Shaping a minibinder for MotB

An arginine sits on an exposed strand of the flagellar motor protein MotB, offering a binder both a charged tip for hydrogen bonds and a long stem to lean against. This MotB comes from an unclassified Paraburkholderia, and the sequence may cover just one domain. Every structure here is computed, and every outcome is a prediction of binding rather than a measurement.

Target: MVFLITEGKVELSTRCDDMKVVDSFDVLNPIAQGLQKDATGNVLVEGHTDSVPISTAKYVSNWELSSARAGAVVRYLVERGIEPHRLAAIGRADNFPLVAGNDAAARAANRRVAIVVQY

Starting 72-residue minibinder: QYEKMTREEILKDPKLKKAFDNIAKAFGIDVDDVKEVNAAYAKEKDKDDDREIVALMFRFKDGSFLINLWPV

A model of the two together, with the target as the first chain:
């Protein structure tokens, strides 16, 4: 699989909105195309949060937030033709940080989605 | 903007090297198993050197891969 990011600008919106469909999904299109060509691998989608506790009407905890984040990517891949039985959505909450700590840089690094393809 | 970069180019950039090392440690990746690394950046806001990484892909010699995505 190859990222072909040579054309130009992807509109960068900040903050919460563009977690967003636009920036993440521009990367997801080539990923989905590659996954269609290789019909055999299992596709694990892991959502991760930073360490800031949340409790909102929509997300009771970082477990729900990370699971919903993974689910959004899974739904996008299904819409792009990836066979549903290849896919799993996994919420990790804040239990697998890339960077230890709670400063702004650590929190940004830990807010992420990982897509792992295993054969 | 998203740019394809070679592994060597990624390792020259301290920010990318740090992200590479953090992901390799978090997932238990043996660098010798990695065939290809690609990175994508968000649109630059202020300065050329402060572009945010939005994706880092590891392609392994056995054909598997891992992609880490950061929303911006």
């Amino acid at each position: 699989m190859v990222f072909l990011i040579t054309e130009g600008k992807v509109e960068l919106s900040t903050r919460c909105d563009d977690m967003k469909v636009v920036d993440s999904f521009d990367v997801l299109n080539p990923i989905a195309q590659g996954l269609q060509k290789d019909a055999t691998g299992n596709v694990l989608v892991e959502g991760h949060t930073d360490s800031v506790p949340i409790s909102t009407a929509k997300y009771v905890s970082n477990w729900e937030l990370s699971s919903a984040r993974a689910g959004a990517v899974v739904r996008y891949l299904v819409e792009r033709g990836i066979e549903p039985h290849r896919l799993a959505a996994i919420g990790r909450a804040d239990n697998f940080p890339l960077v230890a700590g709670n400063d702004a840089a650590a929190r940004a690094a830990n807010r992420r989605v990982a897509i792992v393809v295993q054969y | 903007q998203y740019e394809k970069m070679t592994r060597e180019e990624i390792l020259k950039d301290p920010k990318l090297k740090k992200a590479f090392d953090n992901i390799a440690k978090a997932f238990g990746i043996d660098v010798d198993d990695v065939k290809e690394v690609n990175a994508a950046y968000a649109k630059e806001k202020d300065k050329d050197d402060d572009r945010e990484i939005v994706a880092l892909m590891f392609r392994f010699k056995d054909g598997s891969f891992l992609i880490n995505l950061w929303p911006v």

The binder's third strand runs beside that target strand, with Phe65, Ile67 and Leu69 making backbone hydrogen bonds to target Val117, Ile115 and Val113. Binder Asn68 bonds to the arginine, Arg112, and binder Trp70 rests on target Leu98 and Ala109. Each trial mutates the baseline, meaning the best binder so far.

We begin with p.Phe65Leu on the third strand, where phenylalanine both packs against target Val117 and pairs with its backbone. One would expect the variant to bind more tightly than the baseline. Leucine keeps both interactions while the pose shifts: binder Pro71 reaches target Arg111, and contacts with target Val10, Val116 and Val27 are lost elsewhere. The smaller side chain may let the strand settle better. This becomes the baseline.

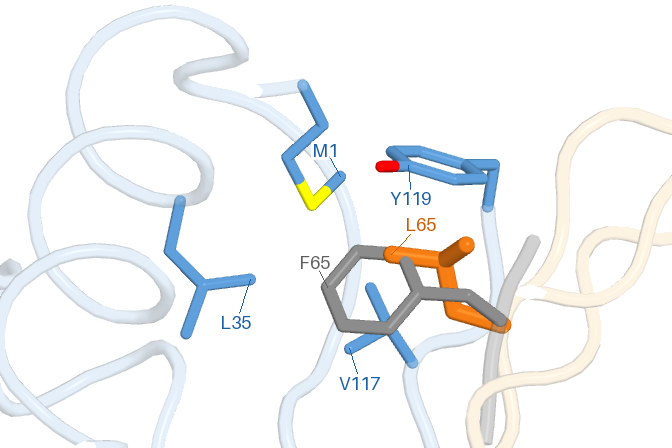
The p.Phe65Leu site near target Met1, Leu35, Val117 and Tyr119, with the old side chain gray, the new one orange and target residues blue. The close-ups each come from a single predicted structure, whose polar contacts are dashed; some don't hold up in repeat predictions, and the text doesn't count them.

In the first strand, p.Ala40Ser replaces an alanine that sits against target Ile5. Versus the baseline, the variant is predicted to bind far more weakly. No reliable bound arrangement emerges. A hydroxyl may be costly in a nonpolar spot, or may unsettle the binder's fold, so alanine stays.

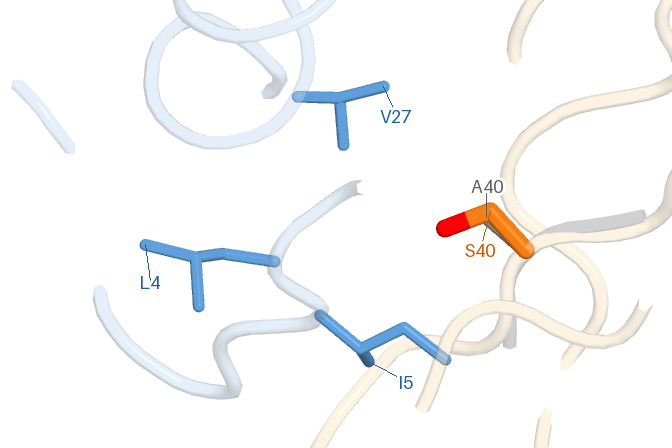
The p.Ala40Ser variant laid onto the earlier pose, with target Leu4, Ile5 and Val27.

At the binder's N-terminus, p.Gln1Trp replaces a glutamine that only grazes target Ile5. Against the baseline, it likely ties on binding. The pose moves and tryptophan lies against target Val10 and Leu12, but contacts made by a presumably mobile chain end may be worth little. The baseline keeps glutamine.

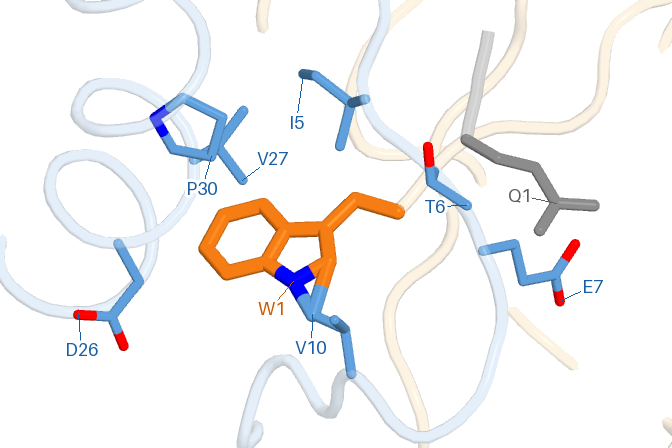
The p.Gln1Trp site, with target Ile5, Val10, Val27 and Pro30.

Back on the third strand, p.Asn68Ile changes the residue that lies along target Arg112 and hydrogen bonds to it. This presumably makes the binder inferior to the baseline. In a shifted pose, isoleucine touches Arg112 and target Ala114, but its side chain cannot form the hydrogen bond. The arginine seems to prefer a polar partner, and asparagine is retained.

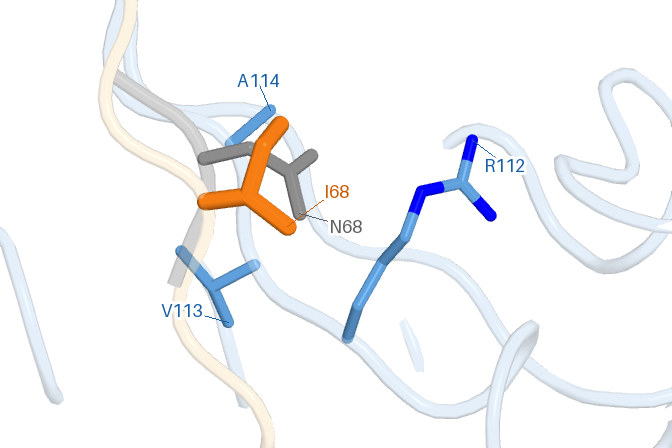
The p.Asn68Ile site, with target Arg112, Val113 and Ala114.

The next trial combines p.Tyr2Trp, p.Asn22Glu and p.Leu66Asn. Tyr2, in the N-terminal loop, rests on target Val27; Asn22, in the second helix, meets target Leu98 and Val99; and Leu66, in the third strand, skims target Ala114, Ile115 and Val116. One would expect this variant to bind about as tightly as the baseline. The pose shifts, and Trp2 covers Val27, Pro30 and Ile31 while bonding to the Val27 backbone. Glu22 has no lasting contact, Asn66 stays peripheral, and binder Pro71 leaves Arg111. Gains and losses may cancel, and none of the three is kept.

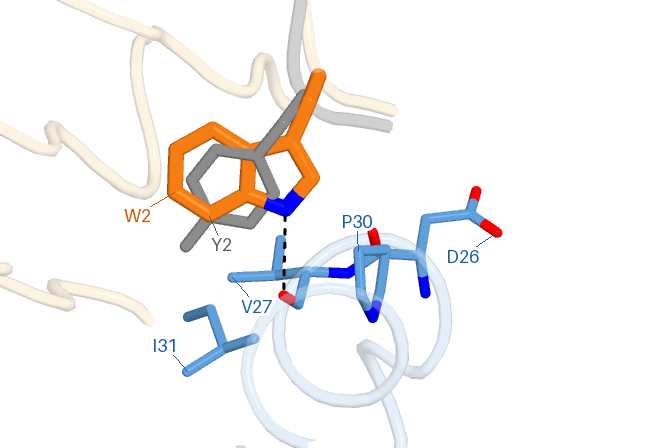
The p.Tyr2Trp site, with the old binder laid onto the new pose beside target Asp26, Val27, Pro30 and Ile31.

Just past the third strand, p.Pro71Leu replaces a loop proline that leans on target Arg111. The prediction is much tighter binding than the baseline. As the pose adjusts, leucine nestles among target Met19, Val21, Arg69, Arg111 and Arg112 and forms a backbone hydrogen bond with Arg111. Proline has no backbone NH to donate, so leucine plausibly extends the strand pairing while burying more surface. Binder Asn22 loses its contact with Leu98, and Trp70 its contact with Arg112. The mutation joins the baseline.

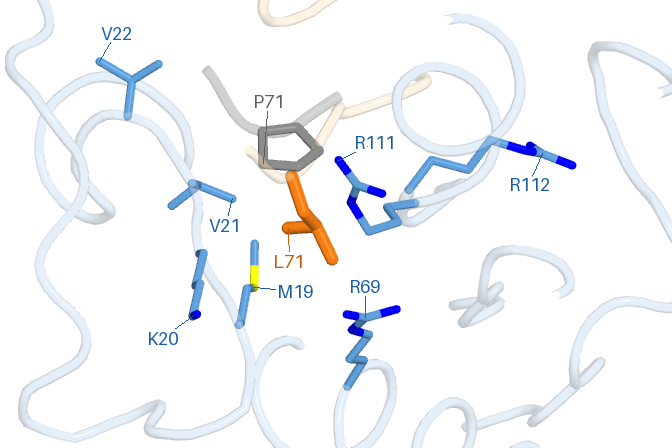
The p.Pro71Leu site, with target Met19, Val21, Arg69, Arg111 and Arg112.

Nearby, p.Leu69Ile alters a strand residue whose backbone pairs with target Val113. Against the baseline, it likely wins on binding. Isoleucine preserves the pairing and adds contact with Val27 on the target's helix. Side chains that branch close to the backbone favor strands, so both shape and packing may help. Ile69 is carried forward.

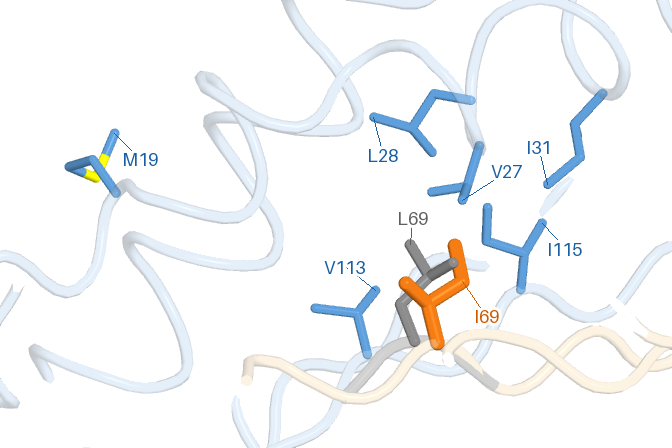
The p.Leu69Ile site, with target Val27, Leu28, Ile31, Val113 and Ile115.

Now p.Phe27Trp, p.Met57Phe and p.Ser64Asn arrive together, all at positions in faint contact with the target. Phe27, in the second helix, is near target Leu98, Arg112 and Ala114; Met57, in the second strand, is near Ile31; and Ser64, in the third, is near Val117, Gln118 and Tyr119. The trio presumably makes the binder far inferior to the baseline. The model cannot place it with confidence. All three side chains grow, so crowding is possible, but none can be singled out. All are dropped.

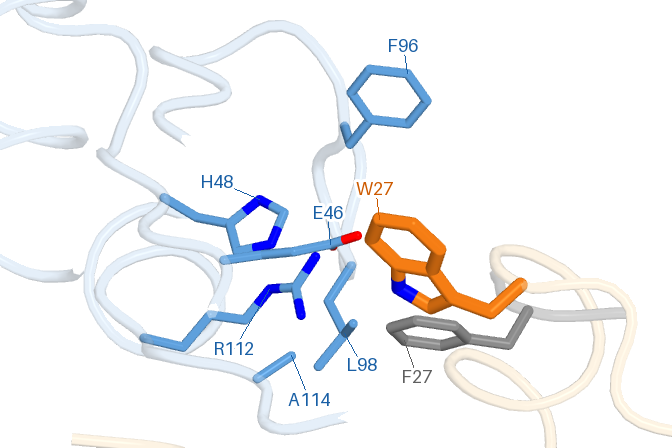
The p.Phe27Trp site, with the variant laid onto the earlier pose near target Glu46, His48, Leu98, Arg112 and Ala114.

With p.Tyr2Phe, the N-terminal loop loses a hydroxyl. In this baseline, the tyrosine covers target Val27, Pro30 and Ile31 and hydrogen bonds to the Val27 backbone. One would expect the variant to bind about as tightly. Phenylalanine covers the same three residues without the bond, suggesting that the ring does the useful work. The baseline is unchanged.

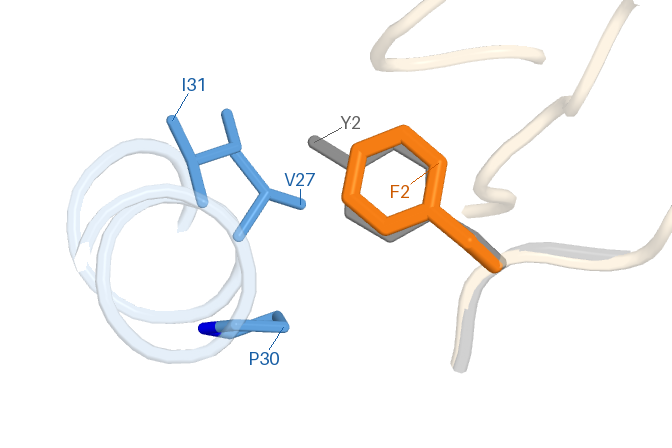
The p.Tyr2Phe site, with target Val27, Pro30 and Ile31.

In the second helix, p.Asn22Asp puts a charge on a residue that now just brushes target Leu98 and Val99. Variant and baseline are predicted to bind about the same. Aspartate sits closer to both, while binder Ala26 gains contact with Leu98 and Leu71 with Val113. Perhaps a charge beside nonpolar residues offsets the extra packing. Asparagine remains.

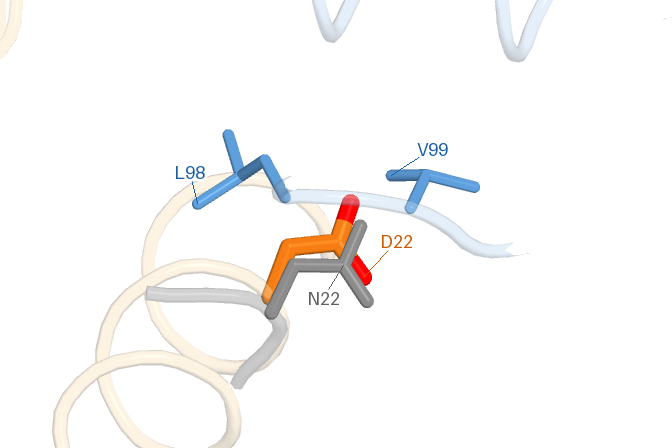
The p.Asn22Asp site, with target Leu98 and Val99.

The mutation p.Glu44Phe changes a loop residue with no consistent target contact. Against the baseline, it likely loses by a wide margin. Phenylalanine only skims target Leu4, Thr6 and Lys9, and the pose shifts. New contacts form with target Ser24, Asp26 and Val99, but binder Tyr2 lets go of Val27 and Trp70 of Leu98. That looks like a poor trade of aromatic anchors for peripheral contacts, and glutamate stays.

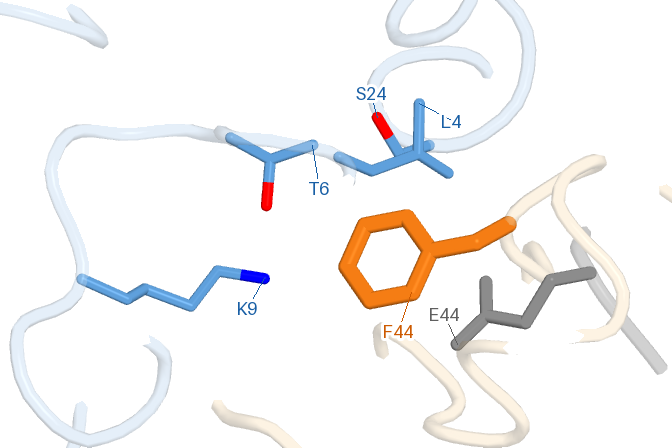
The p.Glu44Phe site, with the old binder laid onto the new pose near target Leu4, Thr6, Lys9 and Ser24.

In the second strand, p.Val54Phe enlarges a valine in slight contact with target Val27. This presumably leaves the binder far inferior to the baseline. No dependable pose is found. The ring may crowd the interface or the binder's own core, and it is not adopted.

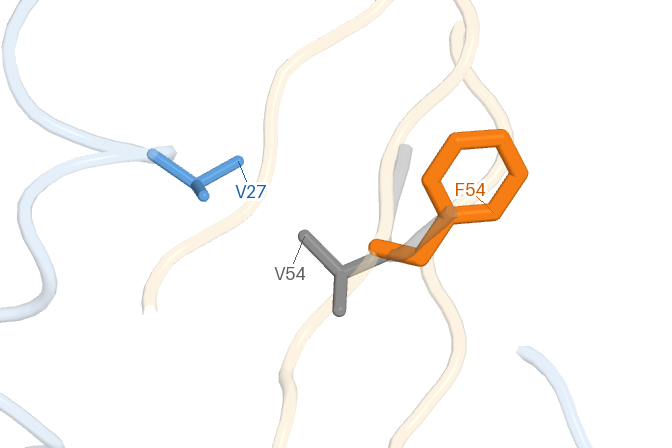
The p.Val54Phe site, with target Val27.

On the third strand, p.Ser64Pro replaces the serine that grazes target Val117, Gln118 and Tyr119. One would expect far weaker binding than the baseline. The model settles on no convincing complex. Proline restricts the backbone and removes an NH, which could distort the strand just before it pairs with the target. Serine is kept.

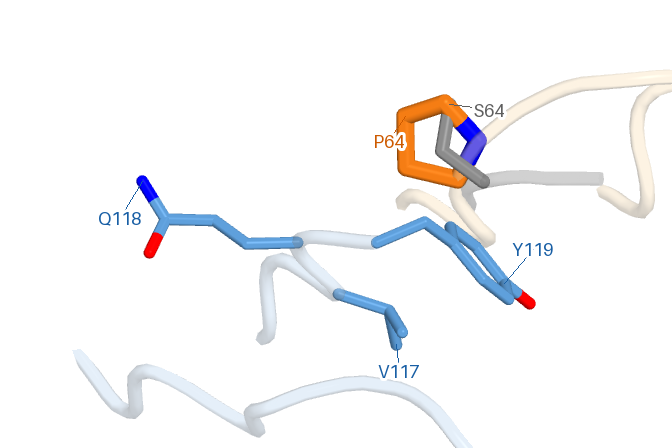
The p.Ser64Pro site, with target Val117, Gln118 and Tyr119.

Another combination joins p.Tyr2Phe, p.Phe27Tyr and p.Asp32Asn. Tyr2 covers target Val27, Pro30 and Ile31 and bonds to the Val27 backbone; Phe27 lightly touches target Leu98, Arg112 and Ala114; and Asp32, in a loop, has no stable target contact. The variant is predicted to bind more tightly than the baseline. Phe2 keeps the packing without the bond, Asn32 stays clear of the target, and Tyr27 hydrogen bonds to Arg112. Binder Asn22 and Ala26 also settle against Val99 and Leu98, respectively. Since p.Tyr2Phe alone ties, the new bond to the arginine is an attractive explanation, though no variant separates it from p.Asp32Asn. All three enter the baseline.

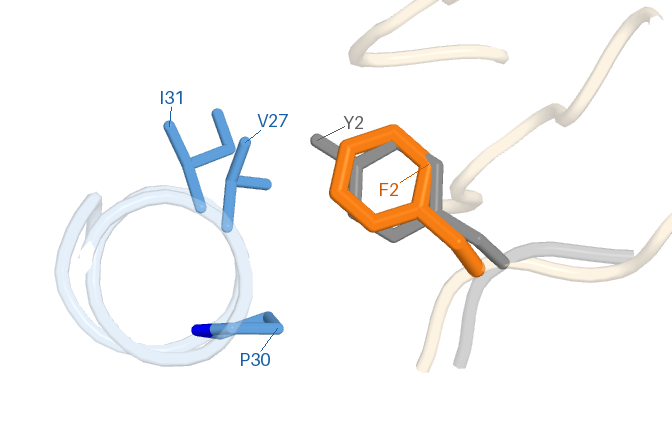
The p.Tyr2Phe site in the combined variant, with target Val27, Pro30 and Ile31.

In the first helix, p.Glu9Asp shortens a side chain that makes no regular contact with the target. Against the baseline, it likely ties. Aspartate keeps the charge and also stays out of the interface, so there seems little for the target to notice. Glutamate is retained.

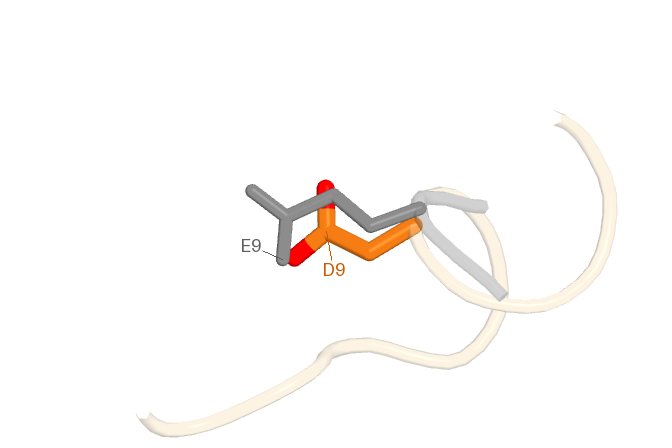
The p.Glu9Asp site, with no target residue close enough to draw.

The loop mutation p.Lys43Met removes a charge from a residue that just reaches target Asp23. It presumably leaves the binder on par with the baseline. Methionine rests against target Asp26, but a nonpolar chain probably gains little beside an acidic group. Lysine stays.

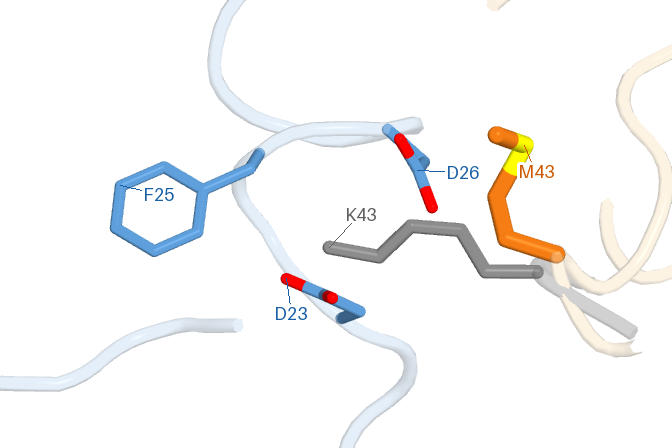
The p.Lys43Met site, with target Asp23, Phe25 and Asp26.

The best design carries p.Tyr2Phe, p.Phe27Tyr, p.Asp32Asn, p.Phe65Leu, p.Leu69Ile and p.Pro71Leu. It has a confidently modelled interface and is predicted to bind far better than the starting binder.

Final sequence: QFEKMTREEILKDPKLKKAFDNIAKAYGIDVNDVKEVNAAYAKEKDKDDDREIVALMFRFKDGSLLINIWLV

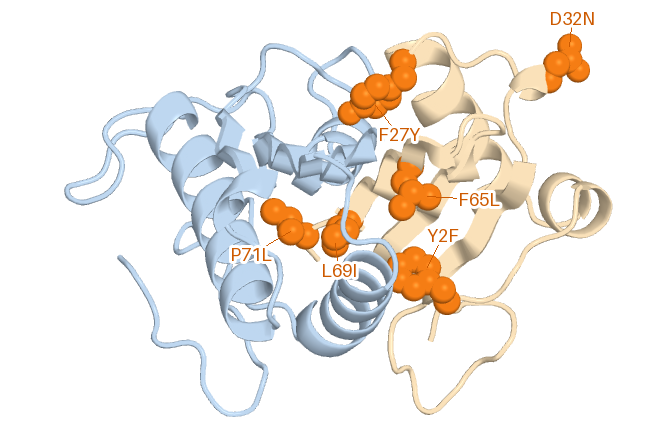
The whole final complex, with the target pale blue, the binder pale orange and side chains that differ from the start as orange spheres.

For this target, the predictions favor a binder strand whose positions 65, 67, 69 and 71 pair with the backbone of target Val117, Ile115, Val113 and Arg111. Aliphatic side chains suit all four: leucine at 65, isoleucines at 67 and 69 reaching target Ile31 and Val27, and leucine at 71 tucked beside target Arg69 and Arg111. Target Arg112 appears to want hydrogen-bonding partners, supplied by binder Asn68 and, with less certain benefit, Tyr27. Aromatic rings cover the flanks, with binder Trp70 on target Leu98 and Ala109, and phenylalanine or tyrosine at binder position 2 on Val27, Pro30 and Ile31.

The predictions argue against proline at binder positions 64 and 71, a nonpolar replacement for Asn68, serine in place of Ala40, and phenylalanine at 44 or 54. Extra contacts at the edges, as at positions 1, 22 and 43, bring no clear predicted gain.